# Substitutions in a nanobody against chorismate mutase

A tryptophan, set among arginines on a largely helical surface, marks this site on chorismate mutase from Gemmatimonadota.

Target sequence: MPEEEGEGAGDARRRLDDLRERIETLDDELIRLMGARREAVLEVGRLKRDLGLPVMDPAREARVVRRAAERARSQGVDEEMTRDVIWRIIASARETQEGERGWGPPDYPSRDTGSEDG

Starting nanobody: QVQLQESGGGLVQAGSSLRLACAATGSIYRIEVMGWYRQAPGKQRGMVAIISRGGNTNYADSVKGRFTISRDNAKNTVYLQMNSLKPEDTATYYCHAVVGSPDPDSPDVTDYWGQGTQVTVSS

A model of the two together, with the target as the first chain:
């Protein structure tokens, strides 16, 4: 729509511009949070290496995704989209760690044929 | 109760292909992750390939480009297509599943393992 001199049209355009700026700010915060999460995950991996624990744990990853799906449902966010996003973020973190085989040495979950839960 | 049943193992010559399948049955709400692990005599069990419900995969370096994992969520079944088999692939292959709690508000999961299927690759 071409812009008109009417006060209503100028106000609507200004509000549209303001909303676009708000969205950009929210997107910036999403990226910052993804970075902070990645740093925390990398630190967990370093600590697990120091403790001789496996770096990757598919059961723990599944628990993270299930928790995120519940939180999305409770906040009115698309549950399946959230599962996809969180799995993608997890996968990206695995690729970053994979310079050293992100799944750890052979003792996860194969160190004991029974594993800790059976 | 969830049970995993592997099939498709056997004795083949190097360069051949095999397709493993693993069907999960029982009281299954949602399978979050399925995968294949293998153990050769005298070695520890190691991950071969895993796949999430949404299709995200991870492979051991030794099988990348030769093995492909896939799953059919409607049948609760995971497959491992193994091409260009080598004697080093000889092992018992175990199916693994991470099954979510029936309570969708709970993050809890339970691991299940199959009994294993033998793959033997002769030179």
């Amino acid at each position: 729509m071409p812009e008109e001199e009417g006060e209503g049209a100028g106000d609507a355009r200004r509000r549209l511009d303001d909303l676009r700026e708000r969205i950009e700010t929210l997107d910036d915060e999403l990226i910052r949070l993804m970075g902070a999460r990645r740093e925390a995950v990398l630190e967990v991996g370093r600590l697990k290496r120091d403790l001789g624990l496996p770096v990757m744990d598919p059961a723990r990853e599944a628990r993270v995704v299930r928790r995120a799906a519940e939180r999305a449902r409770s906040q009115g966010v698309d549950e399946e989209m959230t599962r996809d996003v969180i799995w993608r973020i997890i996968a990206s973190a695995r690729e970053t760690q994979e310079g050293e085989r992100g799944w750890g040495p052979p003792d996860y979950p194969s160190r004991d044929t029974g594993s800790e839960d059976g | 109760q969830v049970q995993l049943q592997e099939s498709g193992g056997g004795l083949v010559q190097a360069g051949s292909s095999l397709r493993l399948a693993c069907a999960a049955t029982g009281s299954i709400y949602r399978i979050e992750v399925m995968g294949w692990y293998r153990q050769a005599p005298g070695k520890q069990r190691g991950m071969v390939a895993i796949i999430s419900r949404g299709g995200n995969t991870n492979y051991a370096d030794s099988v990348k480009g030769r093995f492909t994992i896939s799953r059919d969520n409607a049948k609760n079944t995971v497959y491992l297509q193994m091409n260009s088999l080598k004697p080093e692939d000889t092992a018992t292959y175990y199916c693994h599943a991470v099954v979510g709690s029936p309570d969708p508000d709970s993050p809890d999961v339970t691991d299940y393992w199959g009994q294993g299927t033998q793959v033997t690759v002769s030179s």

Both chains are numbered sequentially, without an antibody numbering scheme. All structures and binding outcomes here are computational estimates, and none has been measured.

Initially, the target's tryptophan, Trp87, rests against binder Val33 and Ser52, while the binder's CDR3 backbone hydrogen-bonds to target Arg66. Each round alters the running best, beginning with this design.

## Round 1: T57K, P107L, D108Y

Q: What do T57K, P107L and D108Y do together?

A: They rank far worse and are dropped. Binder Pro107 had rested on target Arg67, while the other two positions only grazed the target. The variant cannot be placed reliably, so the cause is unclear.

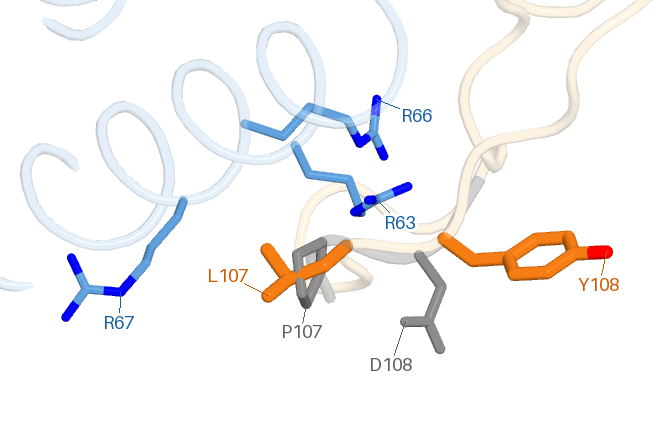
P107L and D108Y near target Arg63, Arg66 and Arg67, with old side chains gray, new ones orange and target residues blue. These views use one predicted model apiece and draw its polar contacts as dashes; a bond that most other predictions lack is treated as absent in the text.

## Round 2: S101G, P107G, D108N

Q: How does CDR3 take S101G, P107G and D108N?

A: They are expected to hurt greatly and are discarded. Binder Ser101 had a backbone hydrogen bond to target Arg66. Two new glycines may loosen the loop, though no dependable pose shows this.

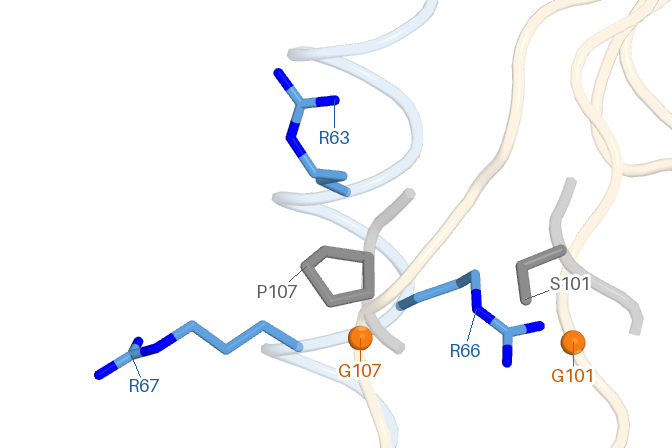
P107G and S101G beside target Arg63, Arg66 and Arg67.

## Round 3: S101M, D111A

Q: What about S101M with D111A?

A: This CDR3 pair ranks worse, so the starting design stays. Binder Met101 keeps the backbone bond to target Arg66, while Ala111 loses a faint contact with target Ala59. Such small differences hardly explain the result.

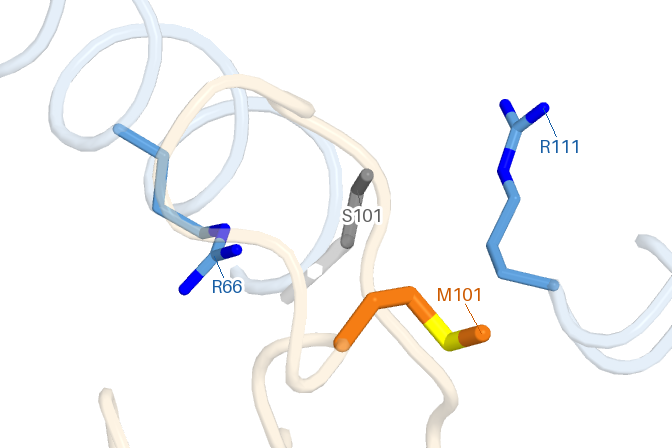
S101M with target Arg66 and Arg111.

## Round 4: E32L, D108E, V109T

Q: How do E32L, D108E and V109T fare?

A: They rank far worse and are set aside, with no trustworthy pose. Leucine cannot reproduce the salt bridge from CDR1 Glu32 to target Arg66, and threonine adds polarity where binder Val109 met target Ala59 and Arg63. Either could contribute.

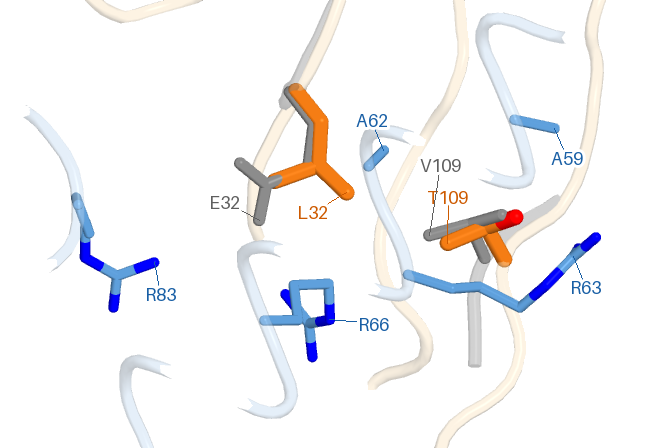
V109T and E32L, overlaid on the earlier pose, near target Ala59, Ala62, Arg63, Arg66 and Arg83.

## Round 5: T57E, D105Q

Q: What follows from T57E and D105Q?

A: The pair is expected to hurt and is not kept. Binder Asp105 lay against target Glu70 and formed a salt bridge with target Arg73. Neutral glutamine would remove both repulsion and attraction, but the new geometry is uncertain, as is the role of T57E.

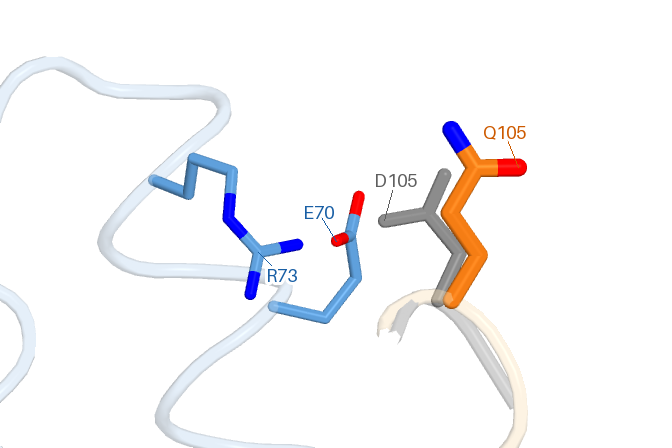
D105Q near target Glu70 and Arg73.

## Round 6: N58Y, G100E

Q: What do N58Y and G100E do together?

A: They rank better and give a new running best. In CDR2, Asn58 only brushed target Arg94 and Glu98, whereas the larger tyrosine lies against target Met56 and Arg94. In CDR3, Glu100 replaces glycine's marginal contact with salt bridges to target Arg66 and Arg83. Either substitution could carry the gain.

Elsewhere, binder Glu32 switches its salt bridge from target Arg66 to Arg83 and hydrogen-bonds to target Trp87. Binder Arg30 pairs with target Glu80, while binder Pro104 loses its backbone bond to target Arg73.

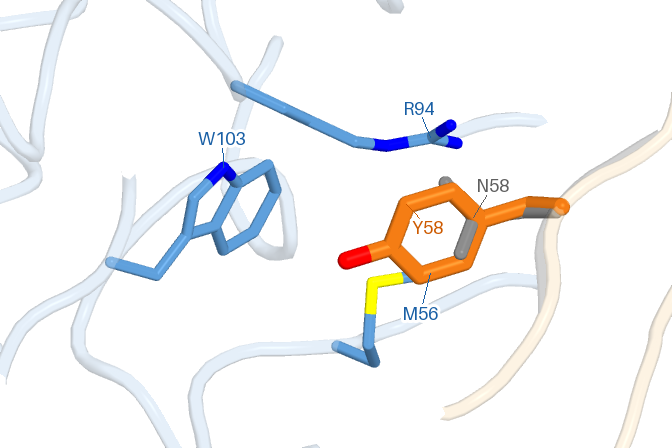
N58Y by target Met56, Arg94 and Trp103, with the old binder overlaid on the new pose.

## Round 7: S52K, Y58R, S101G

Q: Where do S52K, Y58R and S101G rank?

A: Far worse than the running best, which stands. Binder Ser52 had contacted target Trp87, and binder Tyr58 target Met56 and Arg94. Extra positive charge near that arginine may be unfavorable, but no reliable pose emerges.

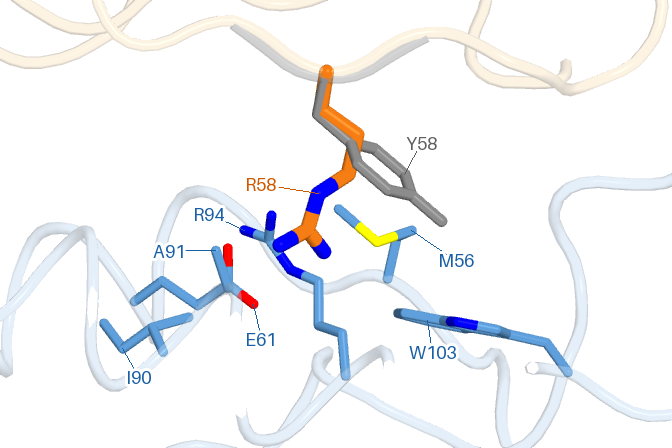
Y58R, overlaid on the earlier pose, among target Met56, Glu61, Ile90, Ala91, Arg94 and Trp103.

## Round 8: P102V

Q: What does P102V do alone?

A: It is expected to hurt greatly, so proline stays. Binder Pro102 has no lasting target contact, yet the valine variant cannot be confidently positioned. Proline's ring may help hold CDR3 in shape.

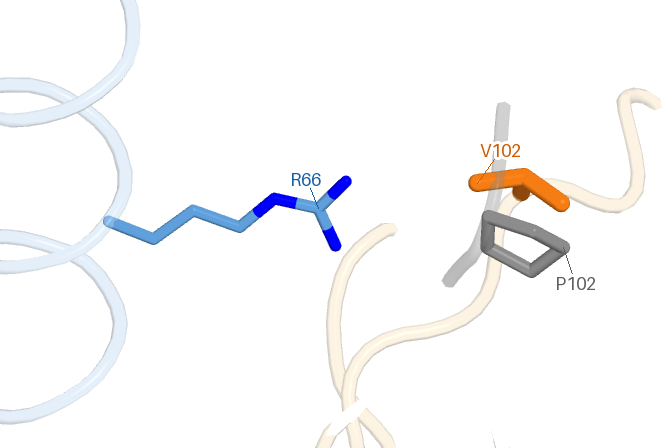
P102V, overlaid on the earlier pose, near target Arg66.

## Round 9: E100Y

Q: How does E100Y compare?

A: It ranks far worse, and glutamate is retained. The pose is uncertain, but tyrosine cannot form binder Glu100's salt bridges to target Arg66 and Arg83. This suggests that negative charge suits the spot better than aromatic bulk.

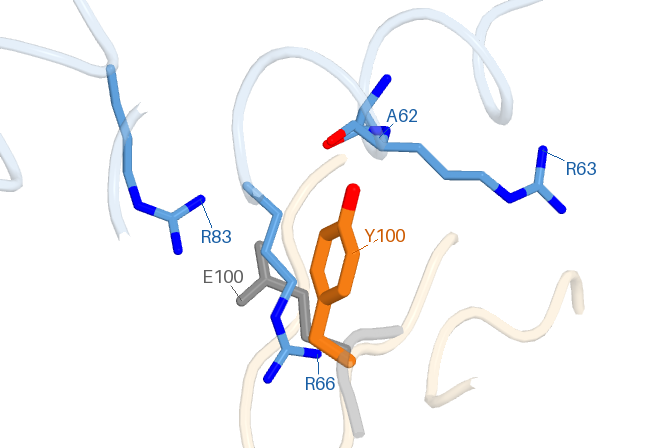
E100Y, overlaid on the earlier pose, with target Ala62, Arg63, Arg66 and Arg83.

## Round 10: P107S

Q: What happens with P107S?

A: It ranks about the same and is not adopted. Binder Pro107 now sits against target Arg66 and Glu70, which serine only skims, so that packing appears dispensable.

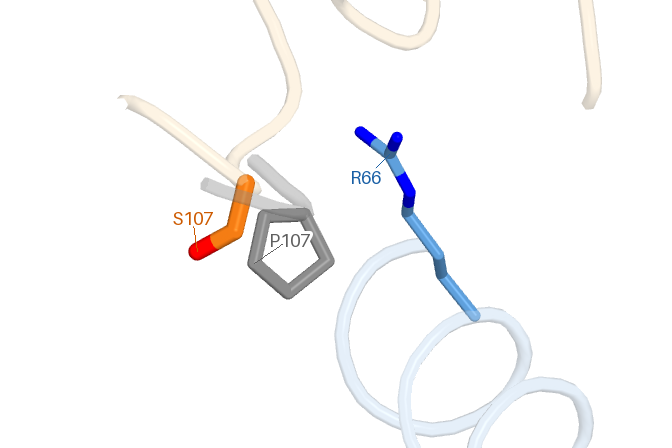
P107S near target Arg66, with the old binder overlaid on the new pose.

## Round 11: Y29K, S52D

Q: What comes of Y29K and S52D?

A: The design ranks worse and is dropped. Binder Asp52 stays against target Trp87 and gains a salt bridge to target Arg94, while CDR1 position 29 loses its light touch on target Arg66. The pose shifts, adding contacts elsewhere but parting binder Pro107 from that same Arg66. An extra salt bridge does not guarantee a better design.

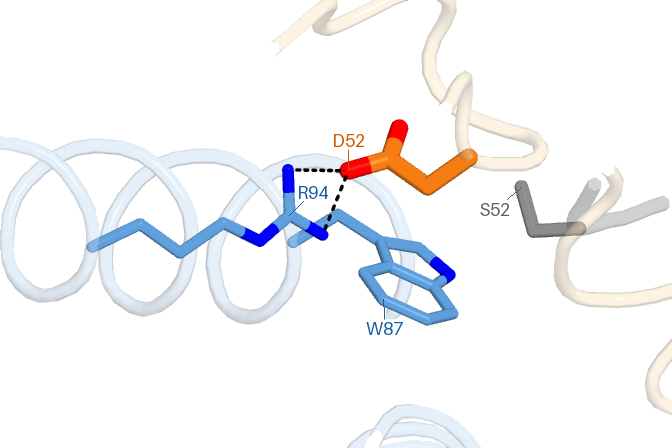
S52D beside target Trp87 and Arg94.

## Round 12: Y58K, E100G, S101P

Q: How do Y58K, E100G and S101P fare?

A: They are expected to hurt severely, and none is kept. Both side chains gained in round 6 disappear, and proline may distort the backbone that bonded to target Arg66. Their separate effects are unknown, and the pose is unresolved.

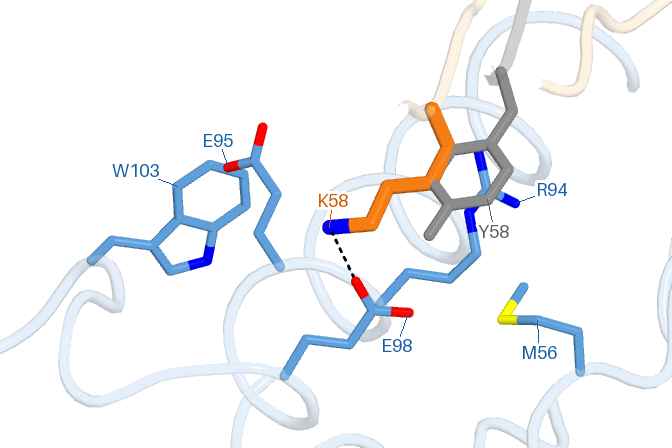
Y58K among target Met56, Arg94, Glu95, Glu98 and Trp103.

## Round 13: N56I

Q: What does N56I do alone?

A: It is expected to help and joins the running best. Asn56 in CDR2 already touched target Trp87; isoleucine keeps that contact and adds target Arg88. Its hydrophobic side chain plausibly suits both the indole ring and arginine's aliphatic stem.

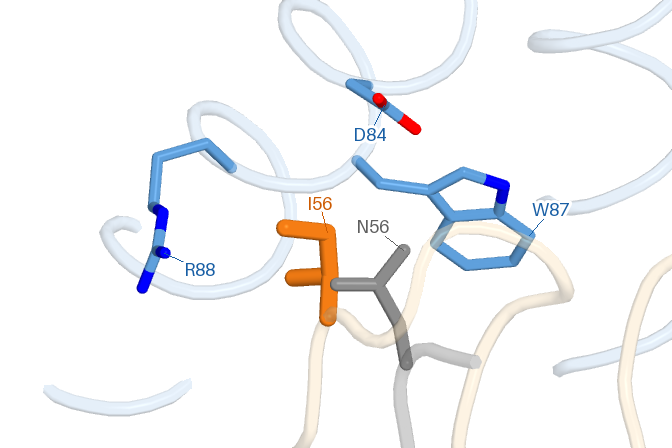
N56I with target Asp84, Trp87 and Arg88.

## Round 14: R53Y

Q: How does R53Y compare?

A: The ranking hardly moves, so the running best stands. Arg53 in CDR2 had no stable partner on the target, and tyrosine just reaches target Glu80. As the pose shifts, binder Ile56 meets target Asp84 and binder Tyr58 leaves target Glu98.

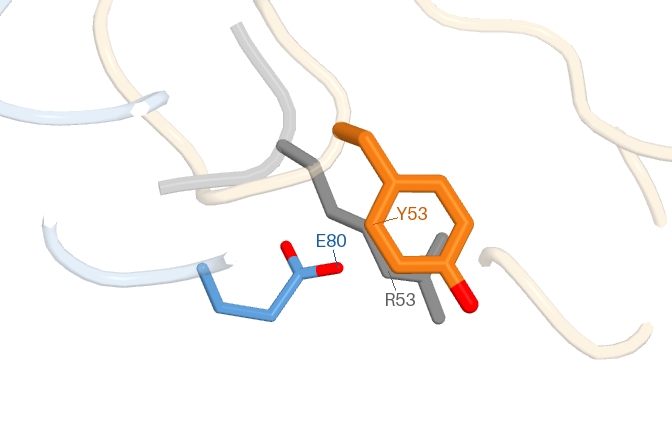
R53Y near target Glu80.

## Round 15: R53Y, P107N, D111E

Q: What if R53Y comes with P107N and D111E?

A: The trio ranks better and is carried forward. Binder Tyr53 again grazes target Glu80, and Glu111 rests on target Ala59 as aspartate did. Binder Pro107 had touched target Arg66, Arg67 and Glu70; asparagine keeps only the first. The shifted pose also loses binder Tyr58's contacts with target Glu95 and Glu98, and one hydrogen bond from binder Ser101 to target Arg66. These contacts do not explain the gain.

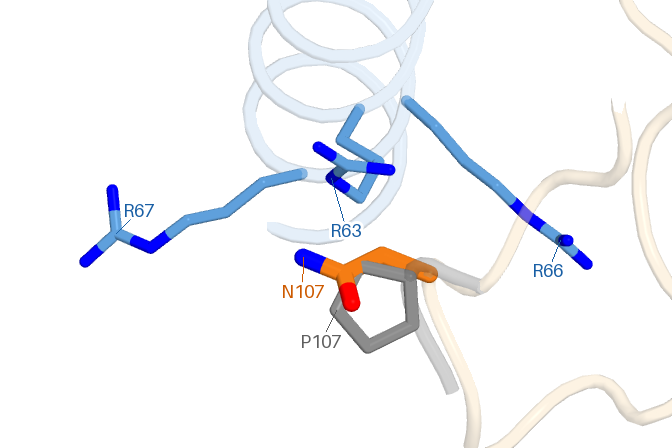
P107N near target Arg63, Arg66 and Arg67, with the old binder overlaid on the new pose.

## Round 16: D105N

Q: What happens with D105N?

A: It is expected to make little difference and is left out. Neither side chain at this CDR3 position holds a target contact. The pose moves, bringing binder Tyr58 onto target Glu95 and taking binder Ile50 off target Met56.

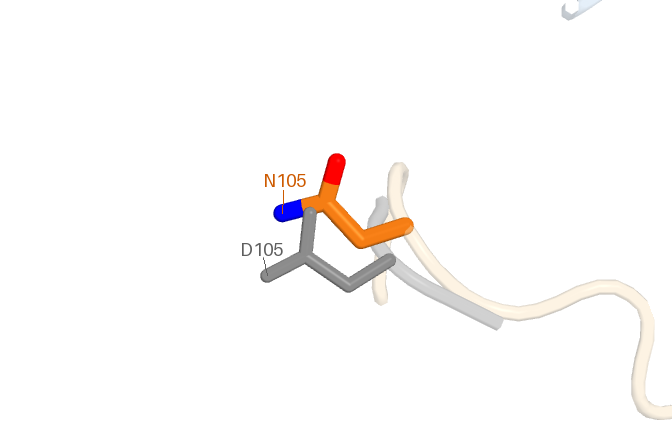
D105N, with the old binder overlaid on the new pose and no target residue near enough to draw.

## The overall best: R53Y, N56I, N58Y, G100E, P107N, D111E

The round 15 design ranks far better than the start, and its predicted interface is moderately confident.

Final sequence: QVQLQESGGGLVQAGSSLRLACAATGSIYRIEVMGWYRQAPGKQRGMVAIISYGGITYYADSVKGRFTISRDNAKNTVYLQMNSLKPEDTATYYCHAVVESPDPDSNDVTEYWGQGTQVTVSS

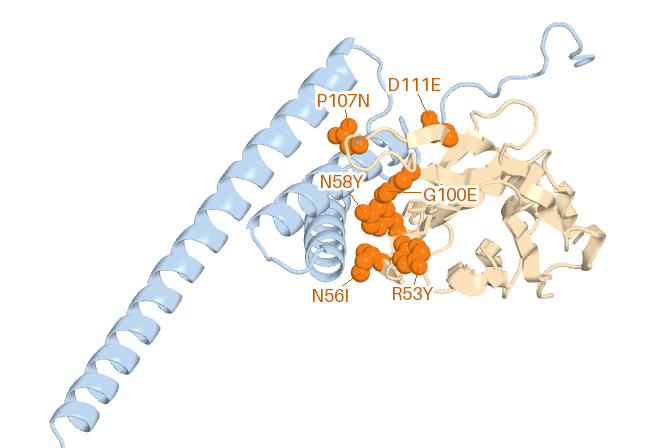
The final complex, with the target pale blue, the binder pale orange and substituted side chains as orange spheres.

## What this target wants from a binder

The predictions favor hydrophobic and aromatic packing around target Trp87. Binder Ile56 spans target Trp87 and Arg88, while binder Tyr58 covers target Trp87, Ala91 and Arg94. Binder Val33 and the small Ser52 also line the tryptophan.

They also favor acidic side chains facing target Arg66 and Arg83. Binder Glu100 bridges both, binder Glu32 pairs with the latter, and the CDR3 backbone hydrogen-bonds to the former. Binder Pro102 is worth keeping, probably for loop shape, whereas positions 105 and 107 accept some small polar replacements.

On these predictions, avoid removing the acid at binder position 100. Positive charges at binder positions 52, 57 or 58 and added CDR3 glycines also look unfavorable, although those substitutions appear only in combinations.